# Design review: a nanobody against a VapC toxin

The target was a VapC family toxin from a type II toxin-antitoxin system of Desulfocurvibacter africanus.

Target sequence: MASRLLLDTCALLWWFGNPGKLSAAARQAIEESDLLVSAVSGYEIALKINLGKLELSMDLGELLVAVKAYPGMRPLPVTMEHAAMAGALPFTHKDPFDRIIVAQAKVEGVKIVTSDAVFEEYGVGVVW

Starting nanobody (VHH): DVQLQESGGGSVQAGGSLTLSCTASGLISRILLMGWYRQAPGKERELIATITAEGDIIYKDSVQGRFIITRDNTGDNTKSTVTLQMNRLKPEDTAVYYCNTKLPGLGRRTWGQGTRVTVSS

The site was mostly helical. It comprised a nonpolar patch formed by target W15, F16, V65, A66, A69 and Y70, along with the charged D59, E62 and K68. Numbering is sequential along each chain and follows no antibody scheme.

Every structure and binding effect described here was predicted by computation, and none was measured. Each mutant was compared with the parent sequence, meaning the best design up to that point.

## D56R

The CDR2 substitution D56R was predicted to be strongly deleterious. D56 had lain against target V65 and formed a salt bridge with target K68. Arginine probably turned that attraction into repulsion, although the mutant could not be placed reliably on the target.

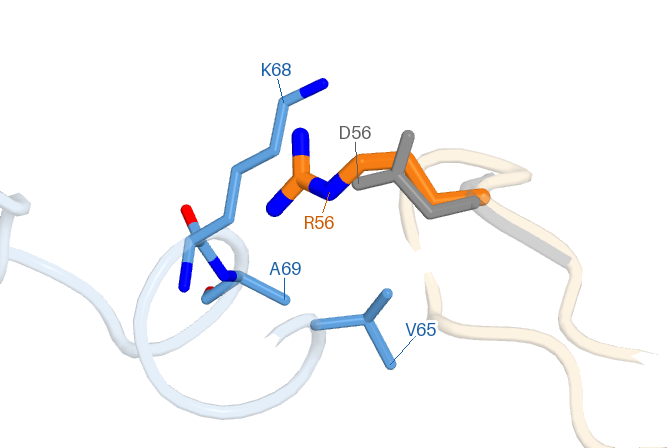
D56R overlaid on the parent pose near target V65, K68 and A69, with the old side chain gray, the new one orange and target residues blue. Only one of the repeated predictions is pictured each time, with dashes for its possible hydrogen bonds; the text counts only contacts that most of the models share.

## G105K/R109K

In CDR3, G105K/R109K ranked far worse. G105 had grazed target W15 and P19, while R109 had paired with target E62. No dependable binding geometry emerged, so crowding at 105 could not be distinguished from a poorer salt bridge made by the shorter lysine at 109.

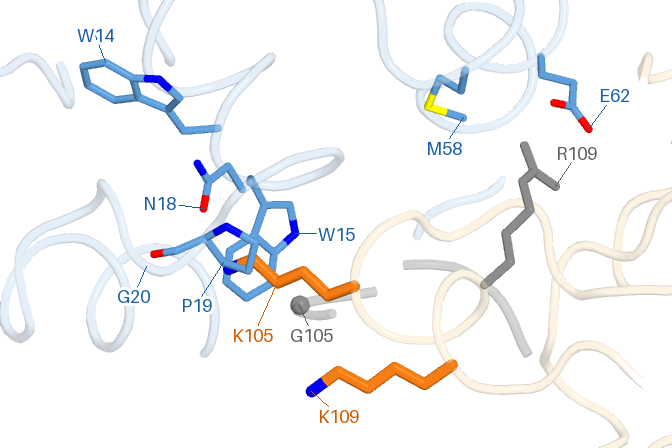
G105K/R109K overlaid on the parent pose near target W15, P19 and E62.

## T50I/L106F

T50I/L106F was predicted to be highly deleterious. T50 had hydrogen-bonded to target E62, which an isoleucine side chain cannot do, and L106 had only brushed target F16 and P19. The mutant's position on the target was uncertain, leaving the cause unresolved.

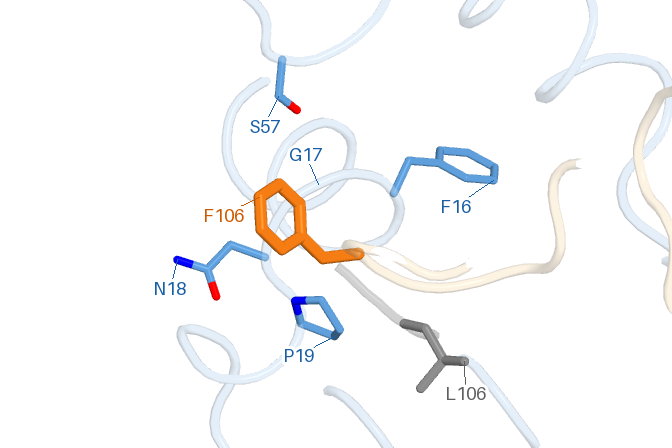
L106F beside target F16, G17, N18 and P19.

## T52N/D56L

The T52N/D56L mutant ranked far worse and yielded no trustworthy complex. Asparagine brought a more polar group to where T52 had met target V65 and A69, and leucine removed the charge that paired with target K68. Together with D56R, this suggested that the aspartate mattered.

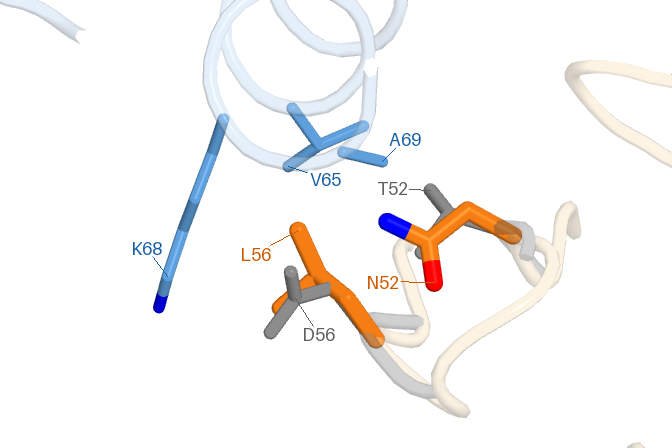
T52N/D56L overlaid on the parent pose near target V65, K68 and A69.

## G107L

G107L ranked worse. Glycine had skimmed target residues F16 to P19, whereas leucine packed against target F16 and M58. However, K102 lost its hydrogen bond to the target F16 backbone, R109 its salt bridge to target E62, and L33 its contact with target A66. Accommodating the side chain apparently shifted the binder.

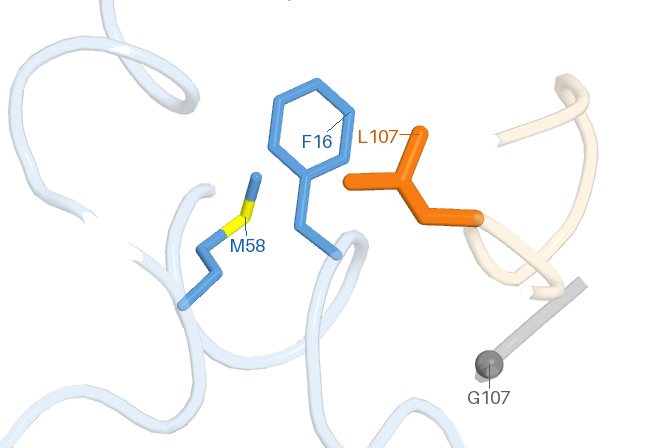
G107L near target F16 and M58, with the parent overlaid on the mutant's pose.

## K102L

K102L was predicted to be beneficial and became the parent sequence. This CDR3 position exchanged a hydrogen bond to the target F16 backbone for packing against that residue, whose aromatic ring plausibly suited a nonpolar neighbor. Binder P104 also gained contact with F16, and new hydrogen bonds joined the G105 backbone to that of target W15, and framework Y37 to the target D59 backbone.

These gains appeared to outweigh the loss of the T50 hydrogen bond to target E62 and of the L33 and T52 contacts with target A66 and V65, respectively.

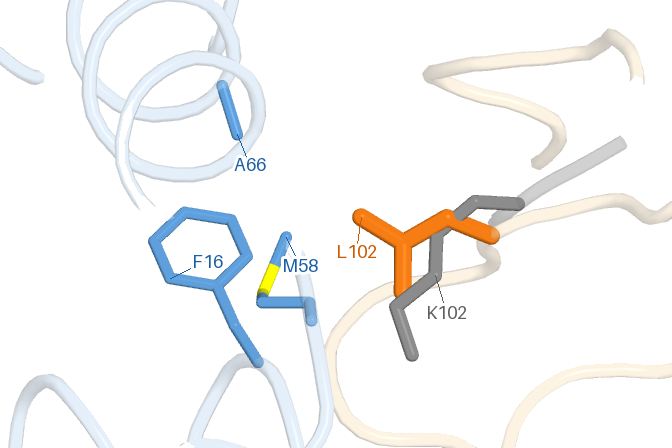
K102L beside target F16, M58 and A66.

## T52A/R108S

T52A/R108S ranked better, and both substitutions were carried forward. Alanine gave up most of threonine's contact with target A69. R108 had scarcely reached target G17, but serine settled against it and hydrogen-bonded to its backbone, while binder D56 gained packing against target K68. A small polar residue may have fitted better at 108, but neither substitution was tested alone.

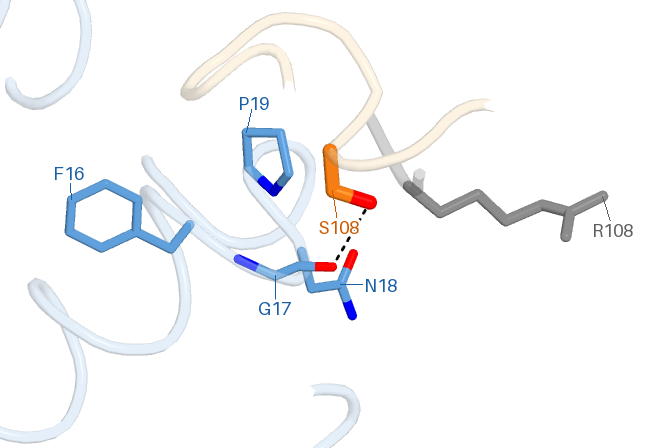
R108S beside target F16, G17, N18 and P19.

## P104R/R109V

A strongly deleterious effect was predicted for P104R/R109V. Proline had nestled against target W15, F16 and Y70, of which arginine kept only Y70, and valine abolished the salt bridge to target E62. The G105 backbone hydrogen bond also disappeared, as did packing of L32 against target A66 and S108 against target G17. Either substitution could have been responsible.

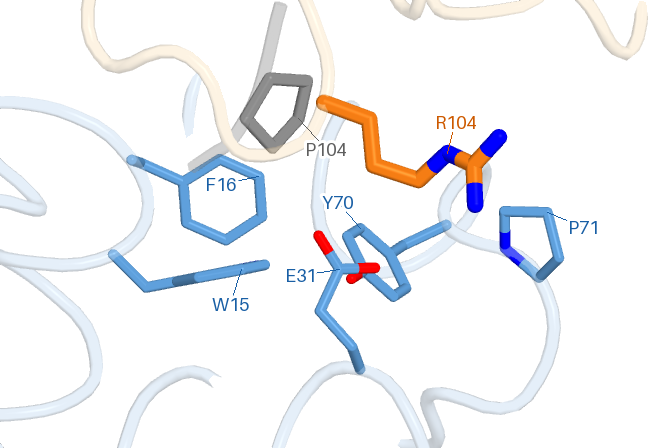
P104R beside target W15, F16 and Y70.

## L33Y/S108P

L33Y/S108P ranked far worse than the parent sequence. In CDR1, tyrosine kept leucine's contact with target E62 and added a hydrogen bond, while binder R109 gained contacts with target S57 and M58. Proline lost serine's hydrogen bond and close fit to target G17. It may also have strained CDR3, but the contacts alone did not explain so large a drop.

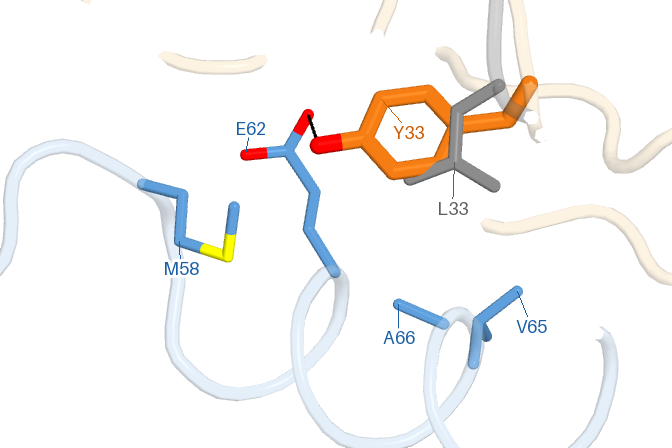
L33Y beside target M58, E62, V65 and A66.

## L32N/G105S

L32N/G105S was predicted to be severely deleterious. L32 had spanned target F16, A66, A69 and Y70, whereas asparagine retained only A66, probably being too polar for this patch. Serine at 105 lost the backbone hydrogen bond to target W15, a second possible cause.

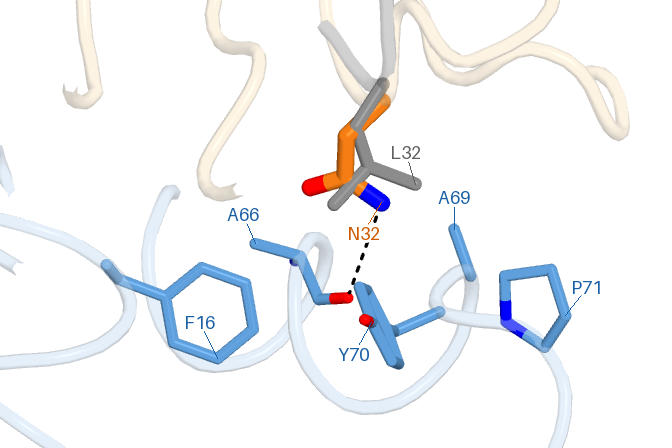
L32N beside target F16, A66, A69 and Y70.

## G105L/L106T

With G105L/L106T, the design ranked far worse. L105 rested against target W15 and E31 but lacked the backbone hydrogen bond, and T106 lost a marginal contact with target P19. Lysine, serine and leucine at 105 had all accompanied large drops, suggesting that the loop relied on glycine's small size or backbone freedom, though each came with another substitution.

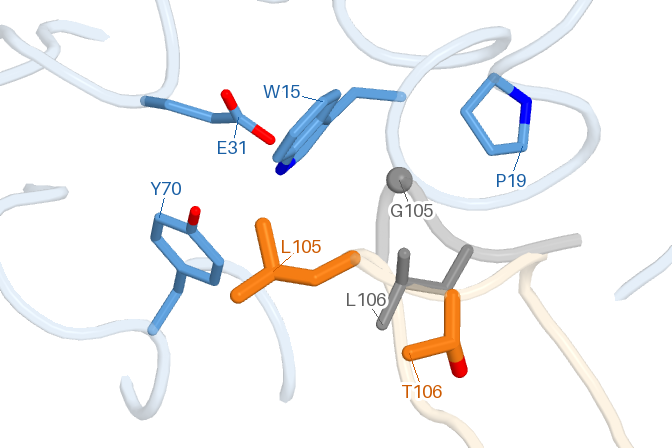
G105L/L106T beside target W15, P19, E31 and Y70.

## A53S/I58L

The CDR2 pair A53S/I58L was predicted to be beneficial and joined the parent sequence. Neither residue at 53 made a persistent target contact. L58 kept isoleucine's contacts with target G61 and V65 and added E62. Leucine's different branching may have fitted the helix better, although an indirect contribution from S53 remained possible.

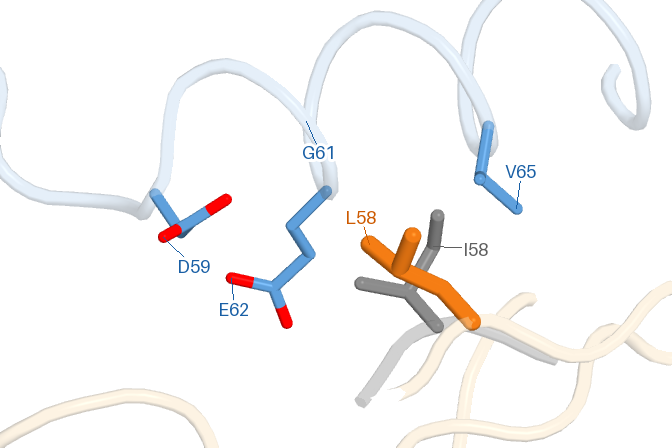
I58L beside target D59, G61, E62 and V65.

## L33F/G107L

L33F/G107L ranked far worse. F33 added target V65 to its contacts with E62 and A66, L107 reached target F16, and the G105 backbone bonded to target Y70. Meanwhile, P104 lost target W15 and F16, and Y37 lost its bond to target D59. As with G107L alone, extra bulk seemed to displace established interactions.

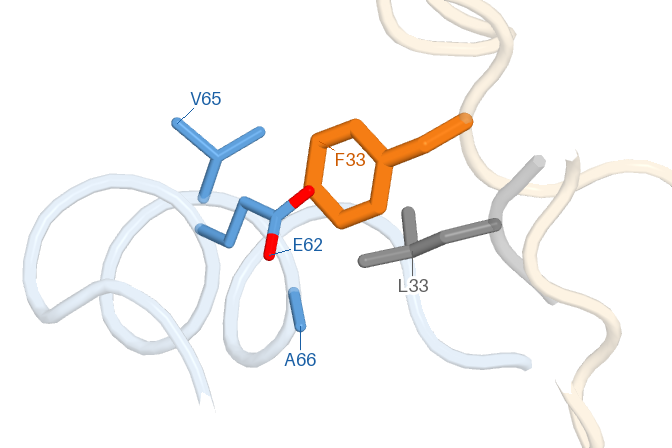
L33F beside target E62, V65 and A66.

## T50N/P104L

The prediction for T50N/P104L was strongly deleterious. N50 turned a faint contact with target E62 into a hydrogen bond. L104 kept target Y70 but traded W15 and F16 for P71, and the G105 backbone bond vanished. The resemblance to P104R/R109V suggested that proline held CDR3 against the aromatic residues.

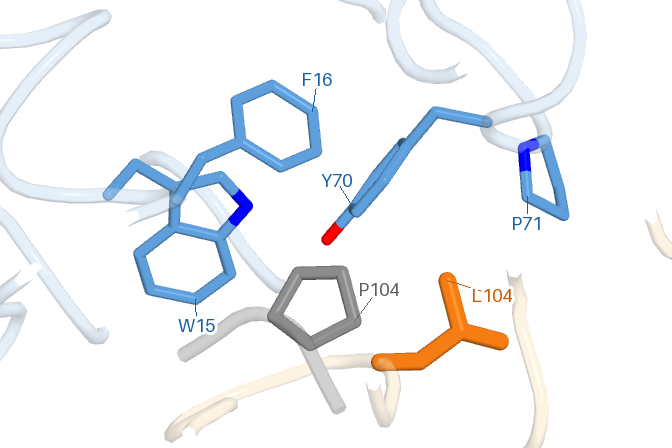
P104L beside target W15, F16, Y70 and P71.

## E54G

E54G was predicted to be roughly neutral and was not retained. Glycine lost glutamate's contact with target A69, and binder L33 lost target A66, so both contacts appeared dispensable.

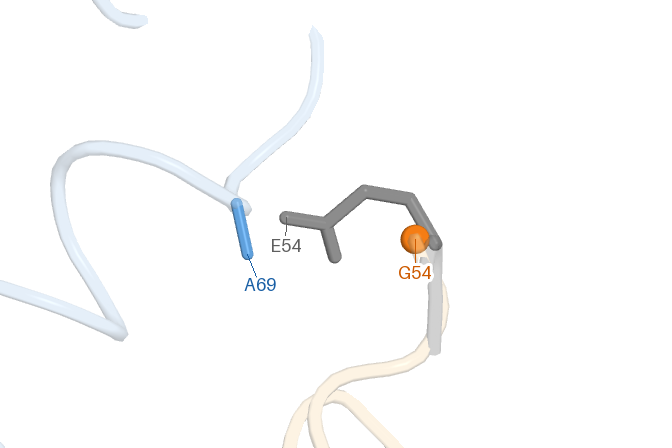
E54G beside target A69.

## The resulting design and what the target favored

The best design carried T52A/A53S/I58L/K102L/R108S. It ranked far better than the starting nanobody, and its interface was predicted with confidence.

Final sequence: DVQLQESGGGSVQAGGSLTLSCTASGLISRILLMGWYRQAPGKERELIATIASEGDILYKDSVQGRFIITRDNTGDNTKSTVTLQMNRLKPEDTAVYYCNTLLPGLGSRTWGQGTRVTVSS

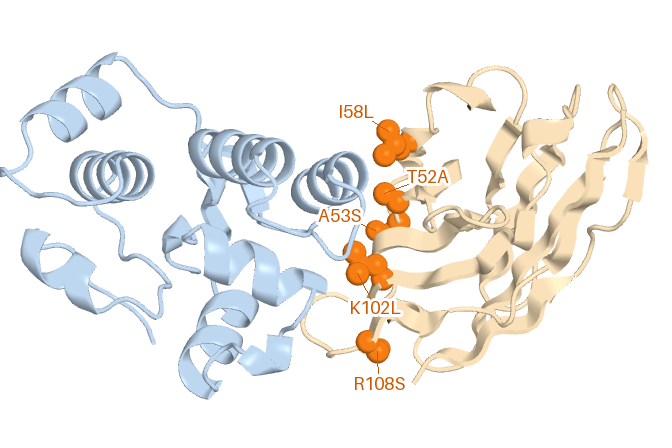
The final complex, with the target pale blue, the binder pale orange and substituted side chains as orange spheres.

The predictions favored moderately sized nonpolar side chains on the binder: L32 against target A66, A69 and Y70, L58 against G61, E62 and V65, L102 against F16, and P104 against W15, F16 and Y70. Binder G105 supplied a backbone hydrogen bond beside this aromatic patch. The favored polar groups were an acid at binder 56 for target K68, and binder Y37 and R109 for target E62, with binder L33 and L47 packed alongside.

The predictions disfavored arginine at binder 56 and leucine at 107. Double mutants gave less direct evidence against replacing P104, G105 or R109, making 32 polar or making 33 aromatic. New contacts did not reliably improve predicted binding, particularly when they came at the cost of existing CDR3 interactions.